Student: One phenylalanine stands out in this site, lying beneath the greasy face of a binder helix. The target is a lipocalin-like domain-containing protein from a Marinimicrobia bacterium, and the design is a 63-residue minibinder.

Target: MKLFTILFTLMMMSCTISNESVINGAWQYVSGNYKSDDSTTNITSDDVKSIKIYSNNHYSLITQFVSSDNFFAHSGLFNLDGESYTESFKIHKNTEKIGKSETFRYELNNNQLIISNDYMREVWEKIEE

Starting binder: MSAADRFSRAELRDLLRRLGNPDVEGSRSYAVQLPAYIEFPDGDFDPIADPERAKAILRERLA

The two are predicted to dock like this:
Amino acid sequence: MKLFTILFTLMMMSCTISNESVINGAWQYVSGNYKSDDSTTNITSDDVKSIKIYSNNHYSLITQFVSSDNFFAHSGLFNLDGESYTESFKIHKNTEKIGKSETFRYELNNNQLIISNDYMREVWEKIEE
Amino acid sequence: MSAADRFSRAELRDLLRRLGNPDVEGSRSYAVQLPAYIEFPDGDFDPIADPERAKAILRERLA
Repeated sequence: MKLFTILFTLMMMSCTISNESVINGAWQYVSGNYKSDDSTTNITSDDVKSIKIYSNNHYSLITQFVSSDNFFAHSGLFNLDGESYTESFKIHKNTEKIGKSETFRYELNNNQLIISNDYMREVWEKIEE
Repeated sequence: MSAADRFSRAELRDLLRRLGNPDVEGSRSYAVQLPAYIEFPDGDFDPIADPERAKAILRERLA
């Protein structure tokens, strides 16, 4: 096998797969760990149902609390830069957040998205159709 | 079963302290949002936007 053929194949595989492409689609909340100064709270899909959808530069989130009719929702722009994940809020249940942004660390593969900072870690799972 | 039944008295006391001194800067406000909504599943108010009502409810439960 020619060295040129192997090198070309590896370059094409690298060039066709990006985190921006992998993140597009629908994701469901699996779990979250939320820290305060004195305690840690663990939340699972038994407590909340949440779907996050990514399309191009936009995201939308809706969360329903299993024990109530209460919803939490926001949407806007997102950006991936190295290991950083930023949400820029255009619509938000807390209107004080509109026009602001939040940056997290992220880990991403084809079926799992982990979003975290010093105070929280969330696990999301790709919804397959 | 209510998600609020899963919070210990220590966790409720911590949520009361956080709502009493909210950090409006980024990531700390997210650390309060989900537990606050789970503890206050009343669709008639937002515990982050109305922290005085949320604190009053927590004080009653902790009394």

Tutor: That is the target's Phe65, under the binder's second helix. All the structures and binding effects we discuss come from computation rather than laboratory measurement. Each variant is compared with the incumbent, the best design so far.

Student: What happens with Arg28 to His plus Leu34 to Arg, in that helix?

Tutor: Predicted affinity decreases sharply. Arg28 forms a salt bridge with target Asp37, and Leu34 nestles against target Tyr34, Ile43 and Phe65. The variant cannot be placed reliably. Putting charge in a hydrophobic patch is plausibly costly, but either mutation could be responsible.

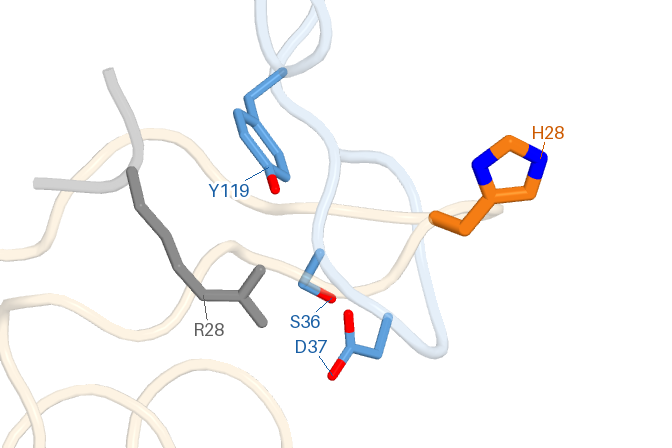
Arg28 to His near target Ser36, Asp37 and Tyr119, with the old side chain gray, the new one orange and target residues blue. Dashes in these pictures mark polar contacts in a single prediction; the description keeps to bonds found in a majority of the models.

Student: And Arg18 to Asn, in the first helix?

Tutor: It is predicted to be strongly deleterious. Arg18 rests against target Ser36, and the variant has no dependable binding geometry. That modest contact does not explain so large a loss.

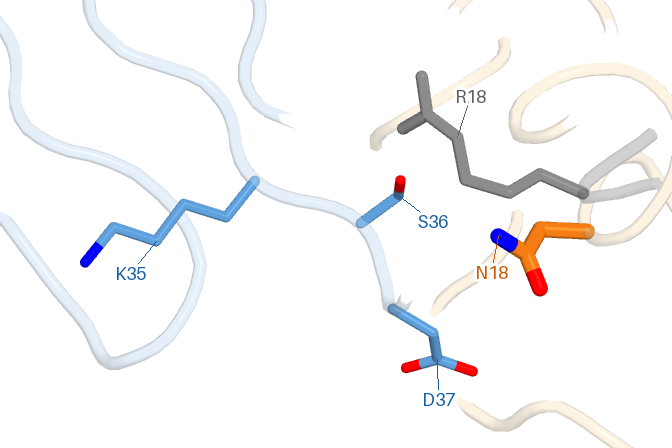
Arg18 to Asn beside target Lys35, Ser36 and Asp37.

Student: What about Ala31 to Gly, in the second helix?

Tutor: This is predicted to destabilize the complex greatly. Ala31 only grazes target Tyr34, Lys35 and Tyr119, and the variant's placement is uncertain, so the contacts offer no clear cause.

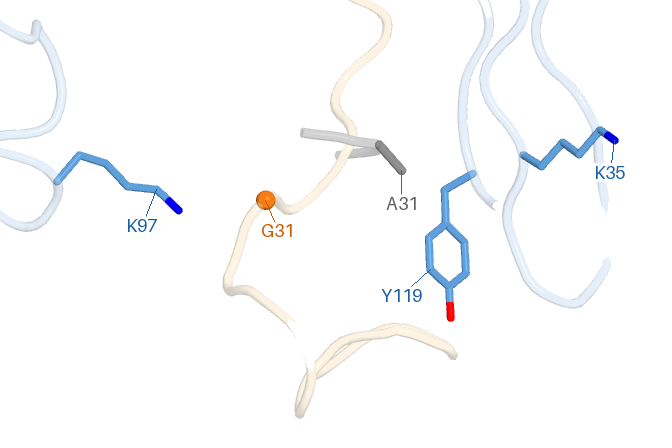
Ala31 to Gly with target Lys35, Lys97 and Tyr119.

Student: How does Asp46 to Gln, in a loop, fare?

Tutor: Predicted affinity decreases steeply. Asp46 lies against target Lys93. No trustworthy pose emerges, but losing a negative charge beside that lysine may matter.

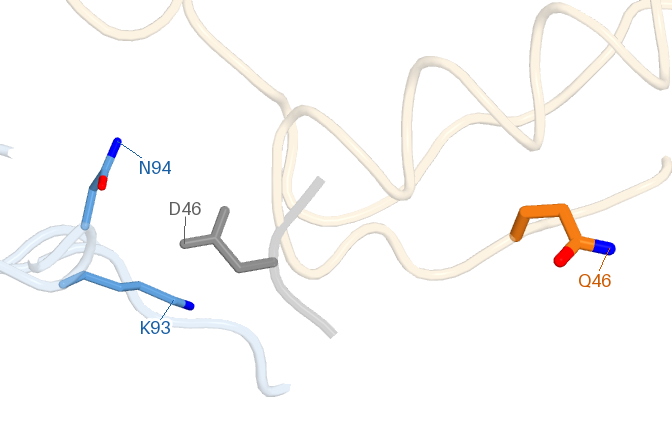
Asp46 to Gln near target Lys93 and Asn94.

Student: And Ala3 to Ser, near the binder's amino terminus?

Tutor: It is predicted to be highly deleterious. Ala3 merely brushes target Ser67, and the variant's binding mode is unresolved, leaving the loss unexplained.

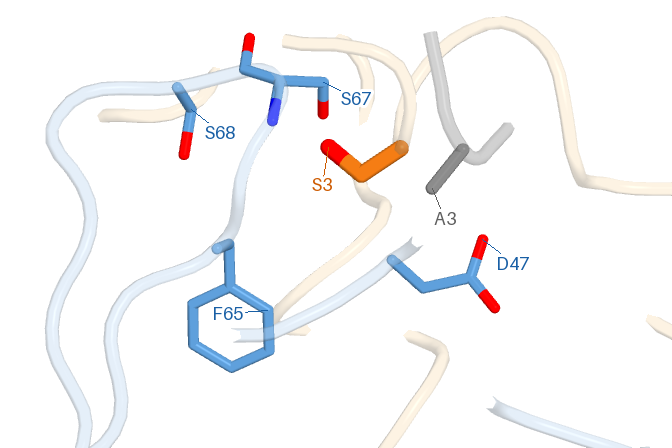
Ala3 to Ser with target Asp47, Phe65, Ser67 and Ser68.

Student: What of Glu11 to Asp in the first helix, with Ile38 to Leu in the second?

Tutor: Together they are predicted to destabilize the complex severely. Glu11 skims target Ser39 and Thr40, while Ile38 fits against target Ile43, Val48 and Phe65. Leucine's different branching might suit that patch poorly, but with paired mutations and no reliable structure, that is conjecture.

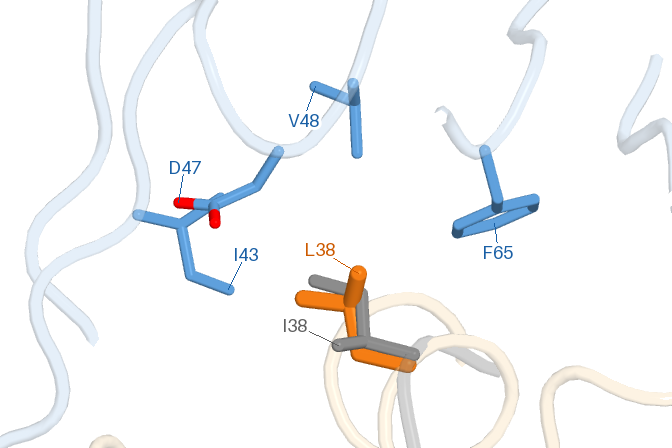
Ile38 to Leu among target Ile43, Asp47, Val48 and Phe65.

Student: What does Gly26 to Trp do, just before the second helix?

Tutor: Predicted affinity decreases greatly. This loop glycine hardly reaches target Glu102. The variant's pose is uncertain, though tryptophan may be too bulky or disfavor a turn that glycine allows.

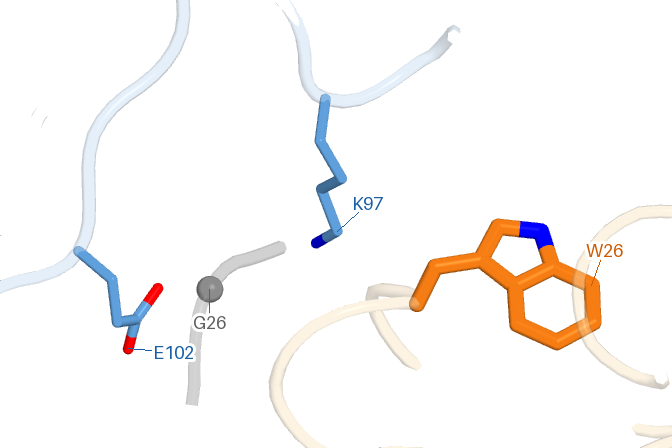
Gly26 to Trp near target Lys97 and Glu102.

Student: And Arg28 to Asp by itself?

Tutor: That is predicted to be deleterious. Aspartate cannot keep the salt bridge to target Asp37 and would presumably repel it, although there is no convincing pose to inspect.

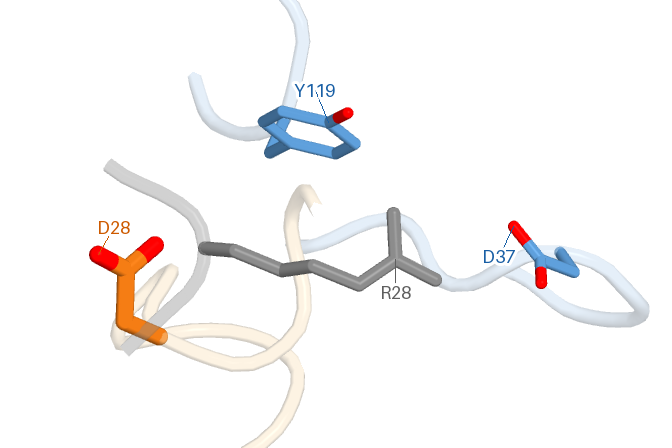
Arg28 to Asp beside target Asp37 and Tyr119.

Student: How about Arg17 to Glu, in the first helix, with Leu34 to His?

Tutor: The pair is predicted to be strongly deleterious. Arg17 forms a salt bridge with target Asp38, and Leu34 covers the hydrophobic patch around target Phe65. Charge reversal and added polarity could each hurt, and the variant cannot be positioned with confidence.

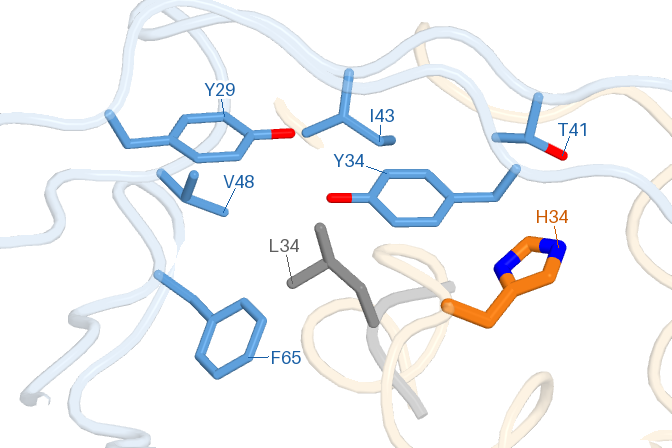
Leu34 to His among target Tyr34, Ile43, Val48 and Phe65.

Student: What about Glu11 to Gln with the loop mutation Asp42 to His?

Tutor: They are predicted to be about neutral, so the incumbent stays. Gln11 gains a hydrogen bond to the backbone of target Thr40, while His42, like the aspartate, scarcely meets the target near Asn70. Other changes may cancel out: binder Phe7 gains packing with target Ile43, for example, while binder Tyr37 loses target Phe72.

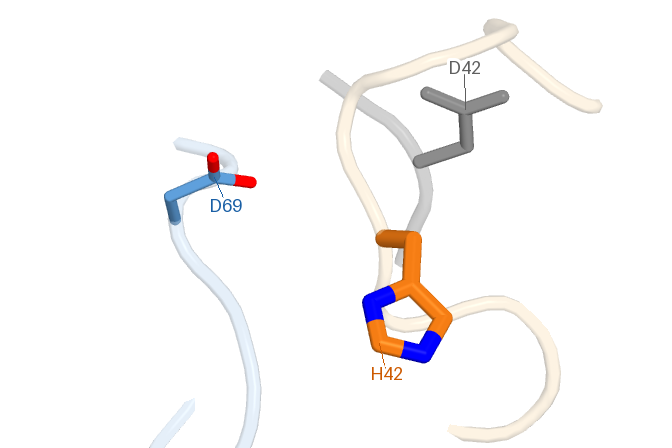
Asp42 to His near target Asp69.

Student: And Pro41 to Val, in the same loop?

Tutor: Predicted affinity decreases sharply. Pro41 leans on target Ser68 and hydrogen bonds to it through its backbone. The variant has no credible pose; perhaps proline's rigid ring holds this loop in shape.

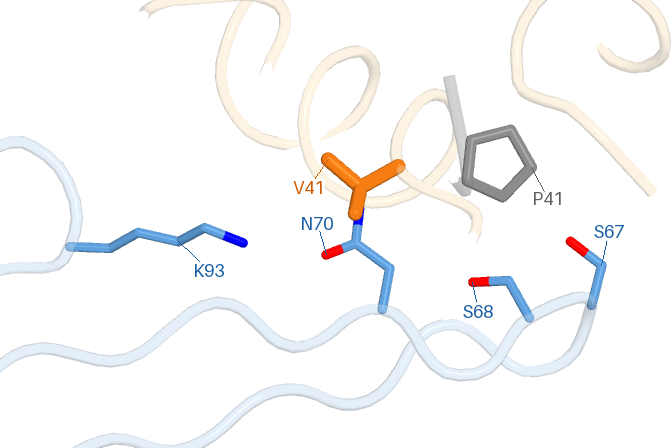
Pro41 to Val with target Ser67, Ser68, Asn70 and Lys93.

Student: What follows from Phe7 to Trp in the opening loop, plus Tyr30 to Leu in the second helix?

Tutor: They are predicted to destabilize the complex greatly. Phe7 sits against target Thr41, and Tyr30 against target Glu102 and Phe104. Either the larger ring or the lost ring could be at fault, and the new geometry is unresolved.

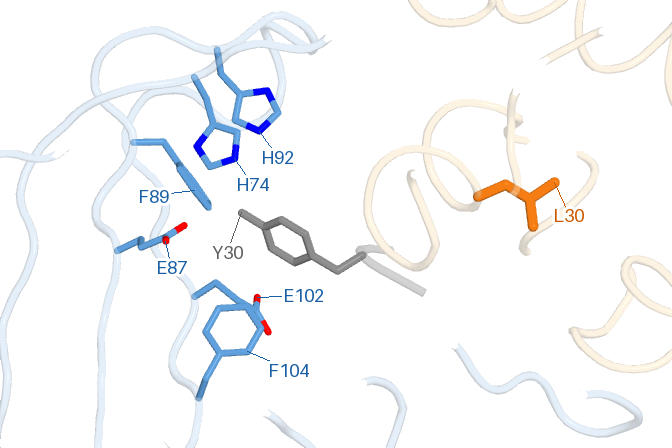
Tyr30 to Leu near target Glu87, Glu102 and Phe104.

Student: What if Ala31 to Gly comes with Pro35 to Ile, also in the second helix?

Tutor: Predicted affinity increases, and this variant becomes the incumbent. Gly31 keeps only a glancing contact with target Tyr34, and Ile35 rests on target Thr41 as proline does. Binder Glu11 gains a hydrogen bond to that threonine, and binder Arg6 another to the backbone of target Asn42. Since Gly31 alone fares badly, Ile35 makes the difference here, possibly by giving the helix a more regular backbone. Whether it needs the glycine is untested.

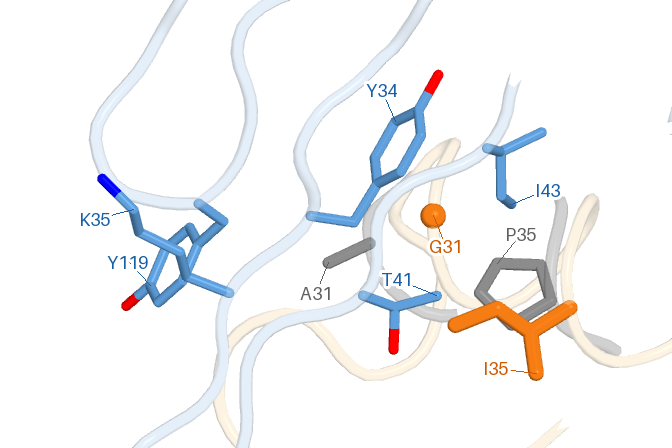
Ala31 to Gly and Pro35 to Ile with target Tyr34, Thr41 and Ile43.

Student: From there, what about Tyr30 to Asn with Pro41 to Tyr?

Tutor: That is predicted to be highly deleterious. In the incumbent, Tyr30 hydrogen bonds to target Glu87 and lies against Phe104 and Met120. The shorter asparagine loses all this and only brushes target Phe72 and His74. Tyr41 still meets target Ser68 but lacks the backbone hydrogen bond. Both losses plausibly contribute.

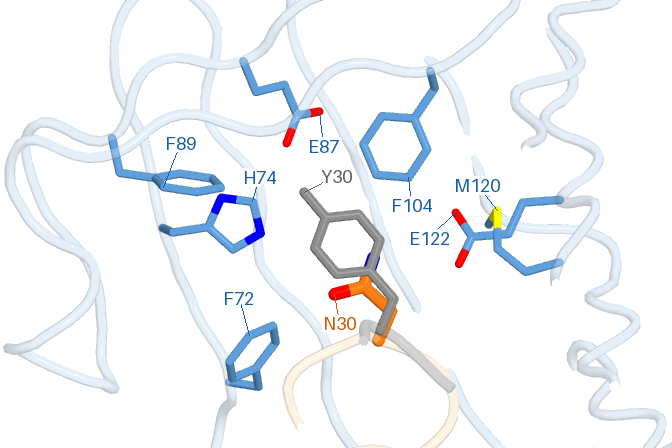
Tyr30 to Asn among target Phe72, His74, Glu87, Phe104 and Met120.

Student: And Glu11 to Gln with Gly31 to Met?

Tutor: Predicted affinity decreases. Gln11 trades the contacts with target Thr41 for a hydrogen bond to the Thr40 backbone. Met31 adds packing against target Tyr34 and Ser36, yet binder Asp14 loses contacts with target Ser36, Asp38 and Ser39. The added bulk may disturb that loop, though neither mutation is isolated.

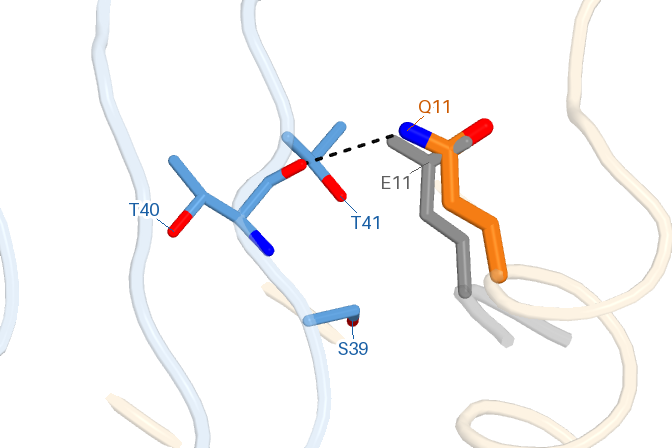
Glu11 to Gln beside target Ser39, Thr40 and Thr41.

Student: How does Ala10 to Leu, in the first helix, fare?

Tutor: It is predicted to be beneficial and is carried forward. Alanine hardly reaches target Ser39, whereas leucine settles against both Asp38 and Ser39. Binder Arg17 regains its salt bridge to target Asp38, and binder Asp14 swaps a hydrogen bond with target Ser36 for one with the Asp38 backbone. Fuller coverage of this loop seems to outweigh Asp14 approaching the target's negative Asp37.

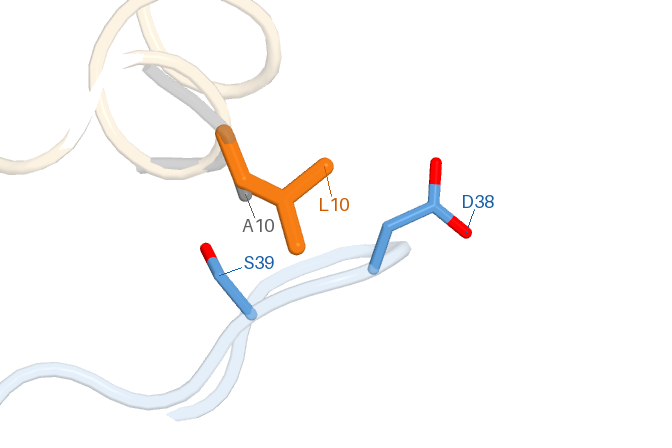
Ala10 to Leu with target Asp38 and Ser39.

Student: What about Arg18 to Asn together with Gln33 to Arg, in the second helix?

Tutor: The pair is predicted to stabilize the complex, and both are kept. Asn18 retains the hydrogen bond that the incumbent's Arg18 makes to target Ser36, without the packing. Arg33 lies on target Phe72 as glutamine does, despite the nearby positive charge of target Lys97. Binder Arg28 also recovers its salt bridge with target Asp37. Asn18 alone fares badly in the starting design, but the background has changed, so neither mutation can take the credit.

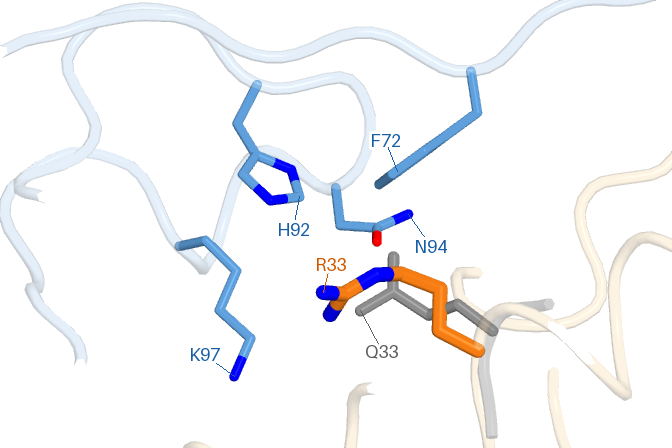
Gln33 to Arg near target Phe72, His92, Asn94 and Lys97.

Student: Which design comes out best overall?

Tutor: This one, carrying Leu10, Asn18, Gly31, Arg33 and Ile35. Its predicted affinity is far above that of the start, and its interface is modelled with confidence.

Final binder: MSAADRFSRLELRDLLRNLGNPDVEGSRSYGVRLIAYIEFPDGDFDPIADPERAKAILRERLA

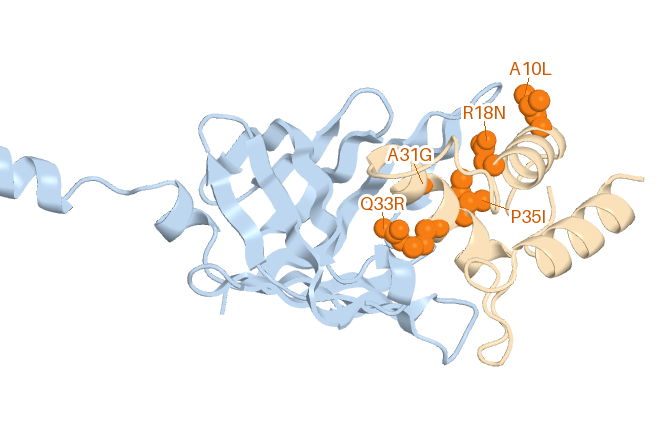
The whole final complex, with the target pale blue, the binder pale orange and side chains that differ from the start as orange spheres.

Student: So what does this target want from a binder?

Tutor: The predictions favor a hydrophobic center, with binder Leu34, Tyr37 and Ile38 around target Phe65, and Ile35 on target Thr41. Beside it, binder Tyr30 offers a ring for target Phe104 and a hydrogen bond to Glu87. The target's acidic loop at Asp37 and Asp38 suits the binder's positive Arg17 and Arg28, with Leu10 adding packing. At the edge, the predictions favor keeping binder Pro41 by target Ser68 and binder Asp46 by target Lys93.

In the binder, they disfavor an acid at position 28 and tryptophan at 26. Paired mutations also caution against polar residues at 34, leucine at 38 and losing the ring at 30. Asn18 and Gly31 depend on context, so the predictions support them only alongside the mutations they accompany.